Engineer: What surface does this nanobody cover on its target, a DUF35 domain-containing protein from Bacillaceae?

Target: MDIRKLLKSILQQYGHDVVYVEKDRRFRCSCYSERSGESADPNCPKCFGTSFYVTFRKVKVRRVISSVPETLIGVNKLTEEGNVTLKAYVYYMEYDAYPKEGDLILEVDWKNGIPVNIKEKLFISVVEPKLGDQGRVEFYQVYCRYTPKGANDDDALSTH

Starting binder: QVQLQESGGGLVEAGGSLRLSCLGSGLNPNYGDMGWFRQAPGKEREFVASIDWLVDVTNYADSVKGRFTISRDNAKNTVYLQMSSLKPEDTAVYYCAGRVGRRRYVWGQGTQVTVSS

Computed backbone of the complex, before any changes:
Amino acid sequence: MDIRKLLKSILQQYGHDVVYVEKDRRFRCSCYSERSGESADPNCPKCFGTSFYVTFRKVKVRRVISSVPETLIGVNKLTEEGNVTLKAYVYYMEYDAYPKEGDLILEVDWKNGIPVNIKEKLFISVVEPKLGDQGRVEFYQVYCRYTPKGANDDDALSTH
Amino acid sequence: QVQLQESGGGLVEAGGSLRLSCLGSGLNPNYGDMGWFRQAPGKEREFVASIDWLVDVTNYADSVKGRFTISRDNAKNTVYLQMSSLKPEDTAVYYCAGRVGRRRYVWGQGTQVTVSS
């Protein structure tokens, strides 16, 4: 069986839909000001903190939850009630999903095929294409970090 | 096959209002963004407004903010552009665009809007 077709079957049976947020690096979001050099608003309802124009698409995925070792995280940020524990996820996506590092995944509630609530915003940190015998991409493993509200892409520091 | 059909254009006096409609067929349900562009004679096509039904995000060109409103009717596969306080400089052919792939868009045939002074 073709690996691409097998993964499609697995995702149809065991997967779920997410909203994929794709950055368009050609255009800045209106929440960003080049003249002032202001950082992107992490809570911006239009760009979700990417500081760029974004587009949205529905993508079928399967998620596996994993713990990220503290040594890979480096530095925990404190909250009002103490240390923040970062969660990490691995997403399986089809070969034609074209995920990119720095894009976002939104886990959402669906009602009648329409997103009605955002449960989680996840930052794509690593995209690992899985190649077949002939070197073609068969599928992707996409490594994501849950980013707490108000956190930037740069908040996850690493120390050796 | 994906097709977009604009309607609602016409002649209107300055300060008036028009409502443009864009009927889509065969659109890819995995992509929610649609929008309006316009082209005046001798000028480049420019962005007017966009809407994304997956996340309900709208965007407007600065030249139309506060005067134009984009909206959608998912049951009818239709996107609307409500234009108010129209000015002679809004005169153009208005085109609807819809995303059908990651880097692929389709365009309608356009509808003429003419604003007289």
């Amino acid at each position: 069986m073709d690996i691409r077709k097998l993964l499609k079957s697995i995702l149809q049976q065991y997967g779920h839909d997410v909203v994929y947020v794709e950055k368009d690096r050609r255009f800045r979001c209106s929440c960003y000001s080049e003249r002032s050099g202001e950082s992107a608003d992490p809570n911006c309802p239009k760009c979700f903190g990417t500081s760029f124009y974004v587009t949205f698409r529905k993508v079928k995925v399967r998620r596996v939850i994993s713990s990220v070792p503290e040594t890979l995280i480096g530095v925990n940020k404190l909250t009002e009630e103490g240390n923040v524990t970062l969660k990490a996820y691995v997403y399986y996506m089809e070969y034609d999903a074209y995920p990119k590092e720095g894009d976002l995944i939104l886990e959402v509630d669906w009602k009648n095929g329409i997103p009605v609530n955002i449960k989680e915003k996840l930052f794509i940190s690593v995209v690992e294409p899985k190649l077949g015998d002939q070197g073609r991409v068969e599928f992707y493993q996409v490594y994501c970090r849950y980013t707490p509200k108000g956190a930037n892409d740069d908040d996850a520091l690493s120390t050796h | 096959q994906v097709q977009l059909q604009e309607s609602g254009g016409g002649l209107v006096e300055a300060g008036g209002s028009l409502r443009l409609s864009c009927l889509g067929s065969g659109l890819n349900p995995n992509y929610g963004d649609m929008g309006w562009f316009r082209q005046a004679p001798g000028k480049e096509r420019e962005f007017v407004a966009s809407i994304d039904w997956l996340v309900d995000v709208t965007n407007y060109a600065d030249s139309v903010k506060g005067r134009f409103t984009i909206s959608r009717d998912n049951a009818k596969n239709t996107v609307y552009l409500q234009m108010s306080s129209l000015k002679p400089e809004d005169t153009a052919v208005y085109y609807c665009a819809g995303r059908v792939g990651r880097r692929r868009y389709v365009w309608g045939q356009g509808t003429q809007v003419t604003v007289s002074s």

Analyst: It covers strands and adjoining loops around the target's Phe56, Arg57 and Lys58. Numbering is sequential along each chain, and mutations are always in the binder. All structures and binding effects here are computed, not measured.

Engineer: Does p.Arg102Val, in CDR3, give better affinity than the starting design?

Analyst: No, predicted affinity is far poorer. Arg102 forms a salt bridge with target Glu22 and rests against target Tyr98. Valine cannot keep that charge pair, which may matter here, but the variant has no reliable pose to inspect.

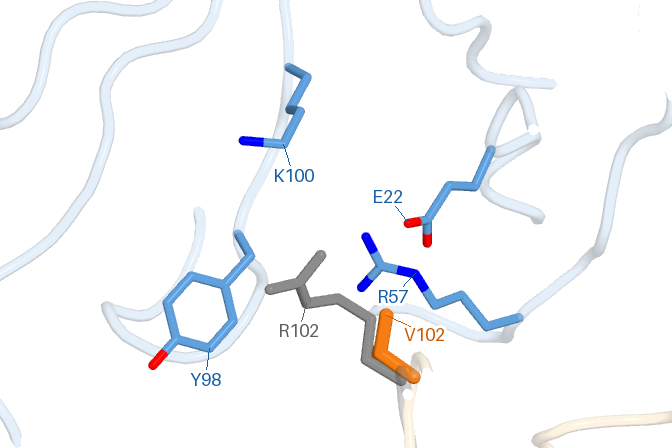
p.Arg102Val overlaid on the earlier pose near target Glu22 and Tyr98, with the old side chain gray, the new orange and target residues blue. Here and below, any dashes link polar atoms that lie close in one sampled model; a bond that most other predictions lack is treated as absent in the text.

Engineer: Can I order p.Leu54Tyr/p.Tyr105Asp without losing binding?

Analyst: No, predicted binding drops sharply. CDR2's Leu54 lies against target Arg57 and Pro115, while CDR3's Tyr105 grazes target Thr55. With no dependable placement for the variant, neither the added bulk nor the charge can be singled out.

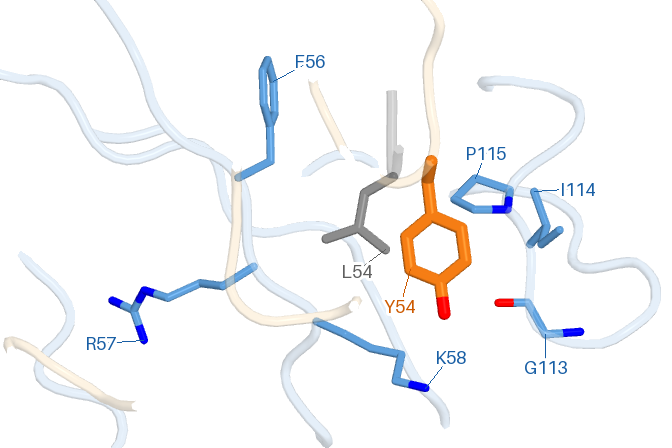
p.Leu54Tyr overlaid on the earlier pose near target Arg57 and Pro115.

Engineer: Would p.Tyr31Phe/p.Val55Thr make the binder better?

Analyst: Probably not; it looks far worse. CDR1's Tyr31 leans on target Arg57, and CDR2's Val55 on target Phe48 and Phe56. A hydroxyl may be unwelcome beside those rings, but Tyr31 also loses one, and the pose is uncertain.

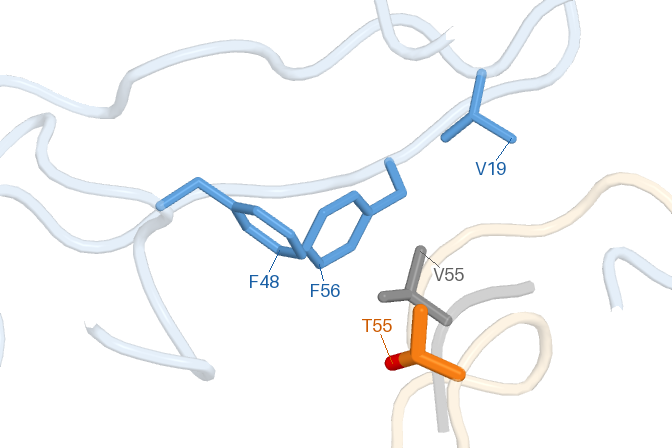
p.Val55Thr overlaid on the earlier pose near target Phe48 and Phe56.

Engineer: Is binding diminished with p.Asp33Thr/p.Arg102Val?

Analyst: No, predicted binding is enhanced, making this the current lead. Val102 gives up the salt bridge and sits against target Arg57 and Tyr98. In CDR1, Asp33 grazes target Thr55; Thr33 also brushes target Tyr53 and Phe56. Binder Leu54 gains target Lys58 and Trp110. Since Val102 alone fares badly, Thr33 makes the difference in this pairing, perhaps by removing a charge from the interface's edge.

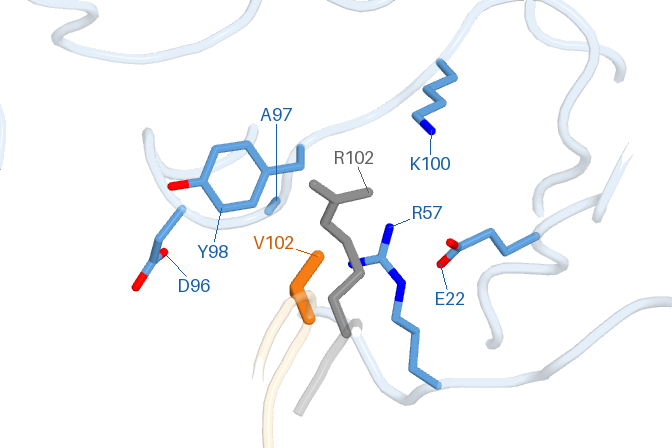
p.Arg102Val near target Glu22, Arg57 and Tyr98.

Engineer: Does p.Thr33Arg/p.Val55Pro leave affinity intact?

Analyst: No, predicted affinity falls steeply, and no convincing pose emerges. Arginine may crowd Thr33's spot, while proline could distort the loop holding Val55 against target Phe48 and Phe56.

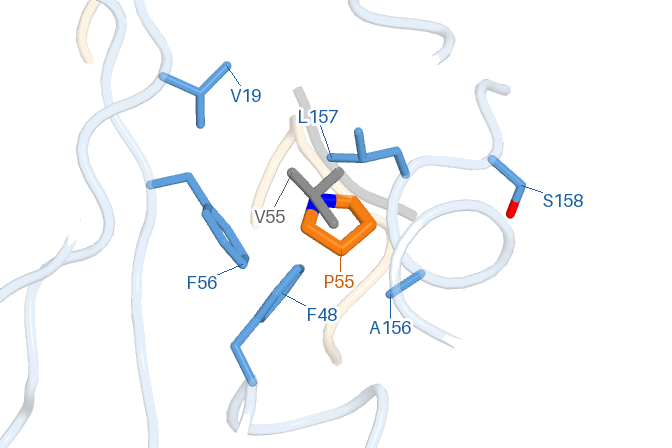
p.Val55Pro near target Val19, Phe48 and Phe56.

Engineer: Does p.Val55Met/p.Asp56Asn improve on the current lead's affinity?

Analyst: Yes, predicted affinity is better, and both mutations carry forward. Met55 keeps target Phe48 and Phe56, trading target Ala156 and Leu157 for Val19 and Pro115. CDR2's Asp56 has a backbone hydrogen bond to target Ala156, whereas Asn56 has no lasting contact. Methionine's flexible reach plausibly suits this hydrophobic patch, though neither mutation is tested alone.

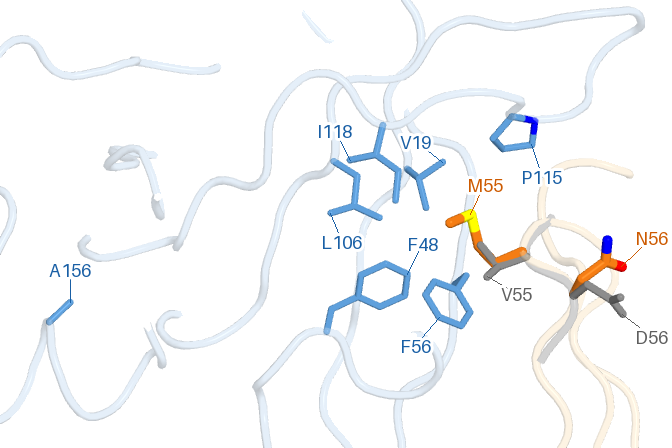
p.Val55Met/p.Asp56Asn near target Val19, Phe48, Phe56, Pro115 and Ala156.

Engineer: Can I order p.Asp52Tyr/p.Val57Ile, both in CDR2, without risking binding?

Analyst: No, binding is expected to drop heavily. Tyr52 adds target Thr55 to aspartate's contact with target Phe56, but Ile57 loses valine's contact with target Lys46. Binder Leu54, Asn59 and Arg103 also lose contacts, suggesting that extra bulk shifts the fit.

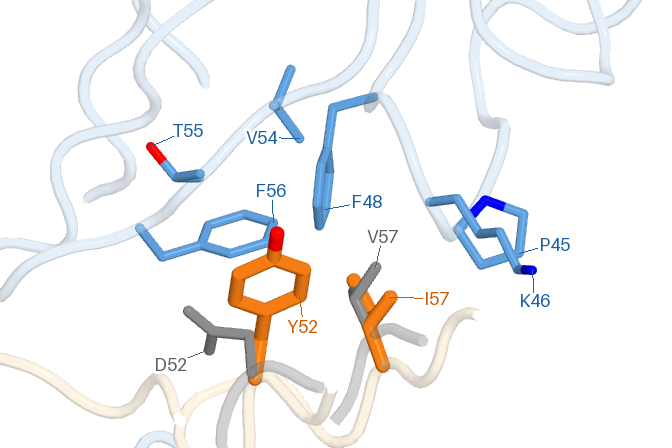
p.Asp52Tyr/p.Val57Ile near target Lys46, Thr55 and Phe56.

Engineer: Would p.Tyr31Ile/p.Leu54Asn be an improvement?

Analyst: Probably not; the prediction is much worse. Ile31 only skims target Arg57, where tyrosine rests. Leu54 nestles among target Val19, Phe56, Arg57, Trp110 and Pro115, while Asn54 merely brushes target Gly113, Ile114 and Pro115. A polar amide seems ill suited to that largely greasy site, though either mutation could contribute.

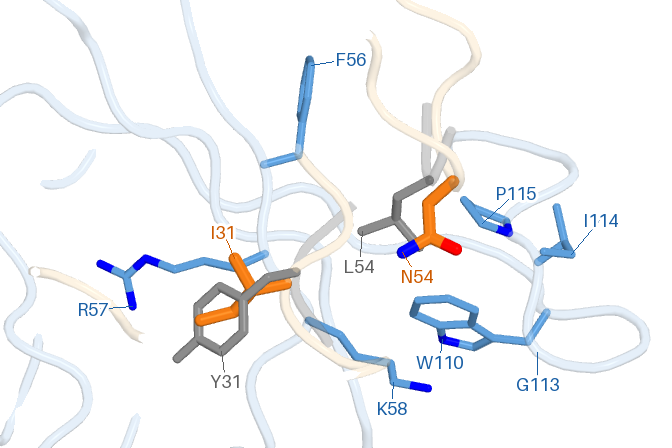
p.Tyr31Ile/p.Leu54Asn near target Arg57, Trp110 and Pro115.

Engineer: Is binding diminished with p.Asp52Glu?

Analyst: No, modelled binding is enhanced, and this becomes the current lead. Glu52 keeps aspartate's contact with target Phe56, adds target Thr55 and hydrogen-bonds to the Phe56 backbone. One extra methylene apparently brings the carboxylate within reach. Binder Trp53 also gains target Ile114.

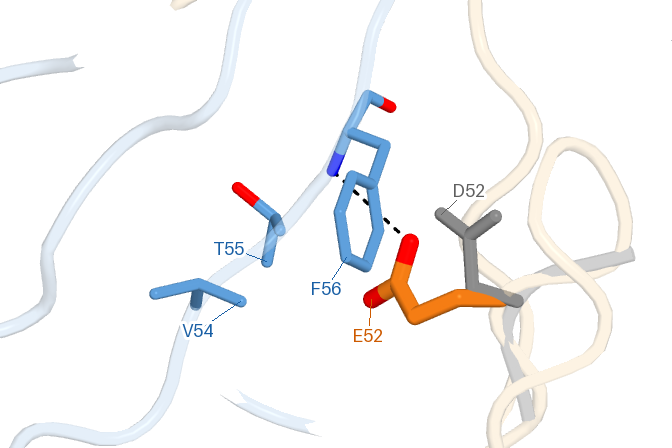
p.Asp52Glu near target Val54, Thr55 and Phe56.

Engineer: Does p.Asn30Val, in CDR1, leave affinity intact?

Analyst: No, predicted affinity drops. Both residues touch target Lys58 and share a backbone hydrogen bond with it, so local contacts don't explain the result. Farther away, binder Trp53 loses target Ile114.

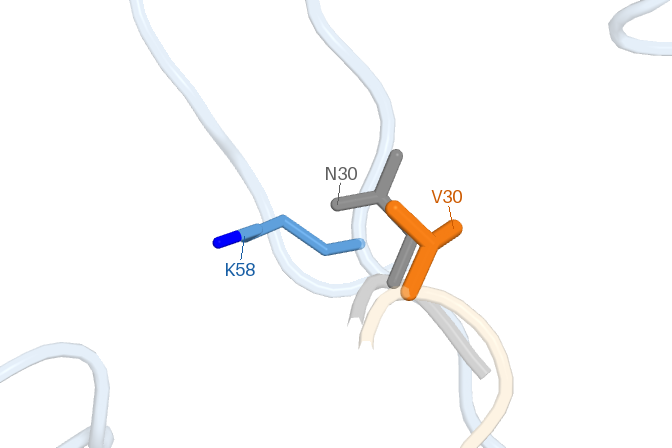
p.Asn30Val beside target Lys58.

Engineer: Does p.Trp53Ile/p.Val57Glu give better affinity than the current lead?

Analyst: No, computed affinity is much poorer. Ile53 loses tryptophan's contact with target Ile114. Val57 fits against target Lys46 and Phe56, but Glu57 only grazes them and target Pro45. The nearby lysine evidently offers no salt bridge to offset the lost packing.

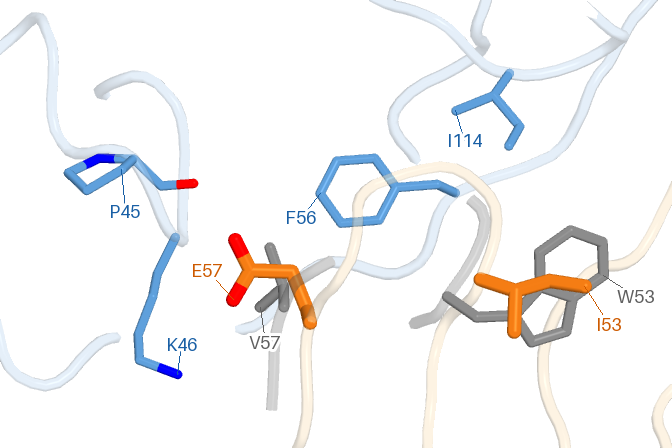
p.Trp53Ile/p.Val57Glu near target Lys46, Phe56 and Ile114.

Engineer: Can I order p.Tyr31Phe/p.Leu54Pro and expect binding to hold?

Analyst: No, predicted binding drops severely, with no trustworthy pose. Proline may bend CDR2 and underfill leucine's site by target Trp110 and Pro115. The effect of removing Tyr31's hydroxyl cannot be separated out.

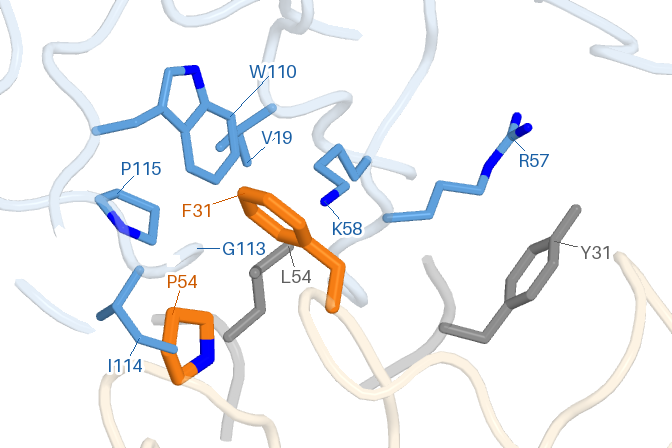
p.Tyr31Phe/p.Leu54Pro overlaid on the earlier pose near target Arg57, Trp110 and Pro115.

Engineer: Would p.Tyr31Asp/p.Arg103Tyr make the binder better?

Analyst: Probably not; it looks far worse. Asp31 still touches target Arg57, but without a salt bridge or tyrosine's broad ring. CDR3's Arg103 has no stable contact, and Tyr103 just brushes target Lys100. Binder Trp53 loses target Ile114, yet these changes hardly explain so large a drop.

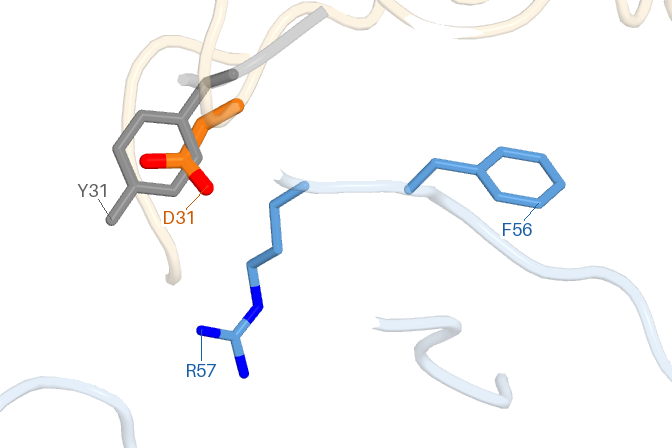
p.Tyr31Asp near target Phe56 and Arg57.

Engineer: Is binding diminished with p.Thr33Ile?

Analyst: Yes, predicted binding is diminished. Thr33 lightly touches target Thr55 and Phe56; Ile33 grazes target Tyr53 and Thr55. Binder Glu52 loses target Thr55 and its hydrogen bond to the target backbone, and Trp53 loses target Ile114. The larger side chain seems to unsettle CDR2.

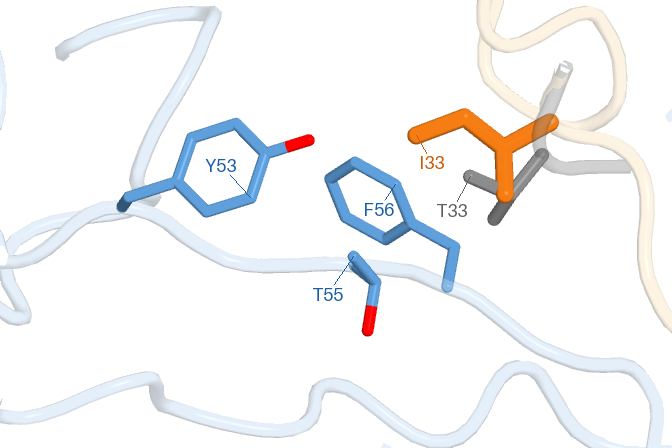
p.Thr33Ile near target Tyr53, Thr55 and Phe56.

Engineer: Does p.Asn30Ile/p.Leu54Glu leave affinity intact?

Analyst: No, predicted affinity falls a long way, and the pose is unresolved. Ile30 brings branching beside target Lys58, as Val30 does, and Glu54 puts charge into leucine's largely hydrophobic site. Either could hurt.

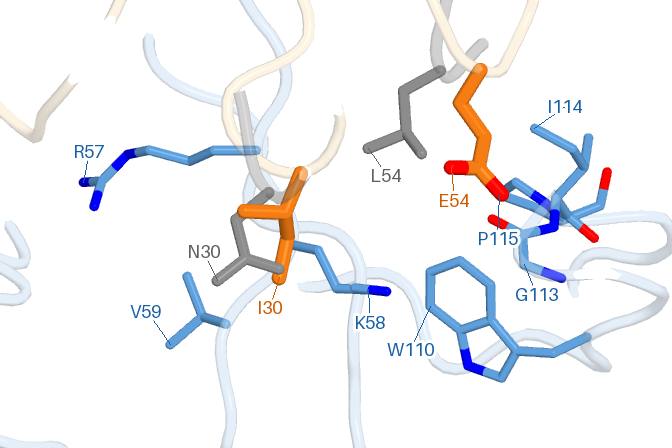
p.Asn30Ile/p.Leu54Glu overlaid on the earlier pose near target Lys58, Trp110 and Pro115.

Engineer: Does p.Tyr31Gly/p.Leu54Tyr beat the current lead's affinity?

Analyst: No, predicted affinity is poorer. Gly31 only skims target Phe56 and Arg57. Tyr54 keeps most of leucine's partners but loses target Val19 and Phe56. Binder Met55 swaps target Val19 and Pro115 for Ala156, suggesting that CDR2 shifts, though either mutation could be responsible.

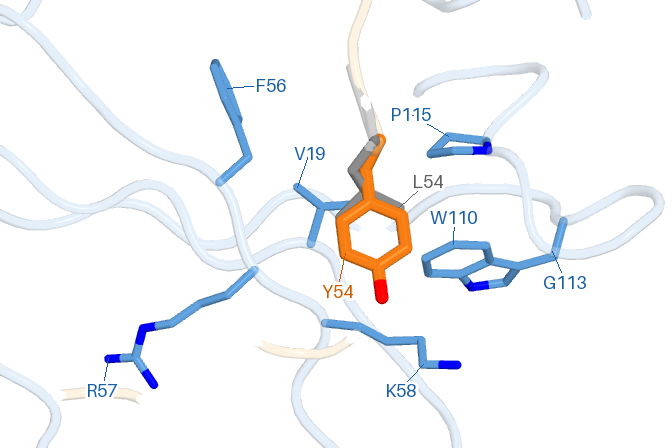
p.Leu54Tyr near target Val19, Phe56, Trp110 and Pro115.

Engineer: Which design is best overall?

Analyst: The one carrying p.Asp33Thr/p.Asp52Glu/p.Val55Met/p.Asp56Asn/p.Arg102Val. It is predicted to bind far better than the start, with moderate confidence in its interface.

Final binder: QVQLQESGGGLVEAGGSLRLSCLGSGLNPNYGTMGWFRQAPGKEREFVASIEWLMNVTNYADSVKGRFTISRDNAKNTVYLQMSSLKPEDTAVYYCAGRVGVRRYVWGQGTQVTVSS

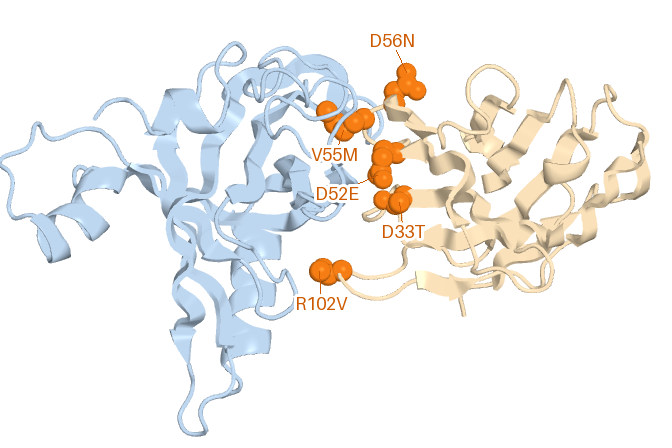
The whole final complex, with the target pale blue, the binder pale orange and side chains that differ from the start as orange spheres.

Engineer: What does this target want from a binder?

Analyst: The predictions favor a hydrophobic CDR2 center, with Leu54 and Met55 covering target Val19, Phe48, Phe56, Trp110 and Pro115. Around them, binder Trp53 meets target Ile114, compact Val57 and the Thr58 backbone meet target Lys46, and Glu52 reaches the target's Phe56 backbone.

In CDR1, they favor Asn30 beside target Lys58, Tyr31 against target Arg57 and a small, neutral Thr33. In CDR3, Arg99 pairs with target Glu22 and hydrogen-bonds to target Thr55, while Val102 is favored alongside Thr33.

They discourage proline or polar residues at binder positions 54 and 55, tyrosine at 54, extra bulk at 33, branched hydrophobic residues at 30, and replacing Tyr31 or Val57. Most of those warnings rest on paired mutations, so individual blame remains uncertain.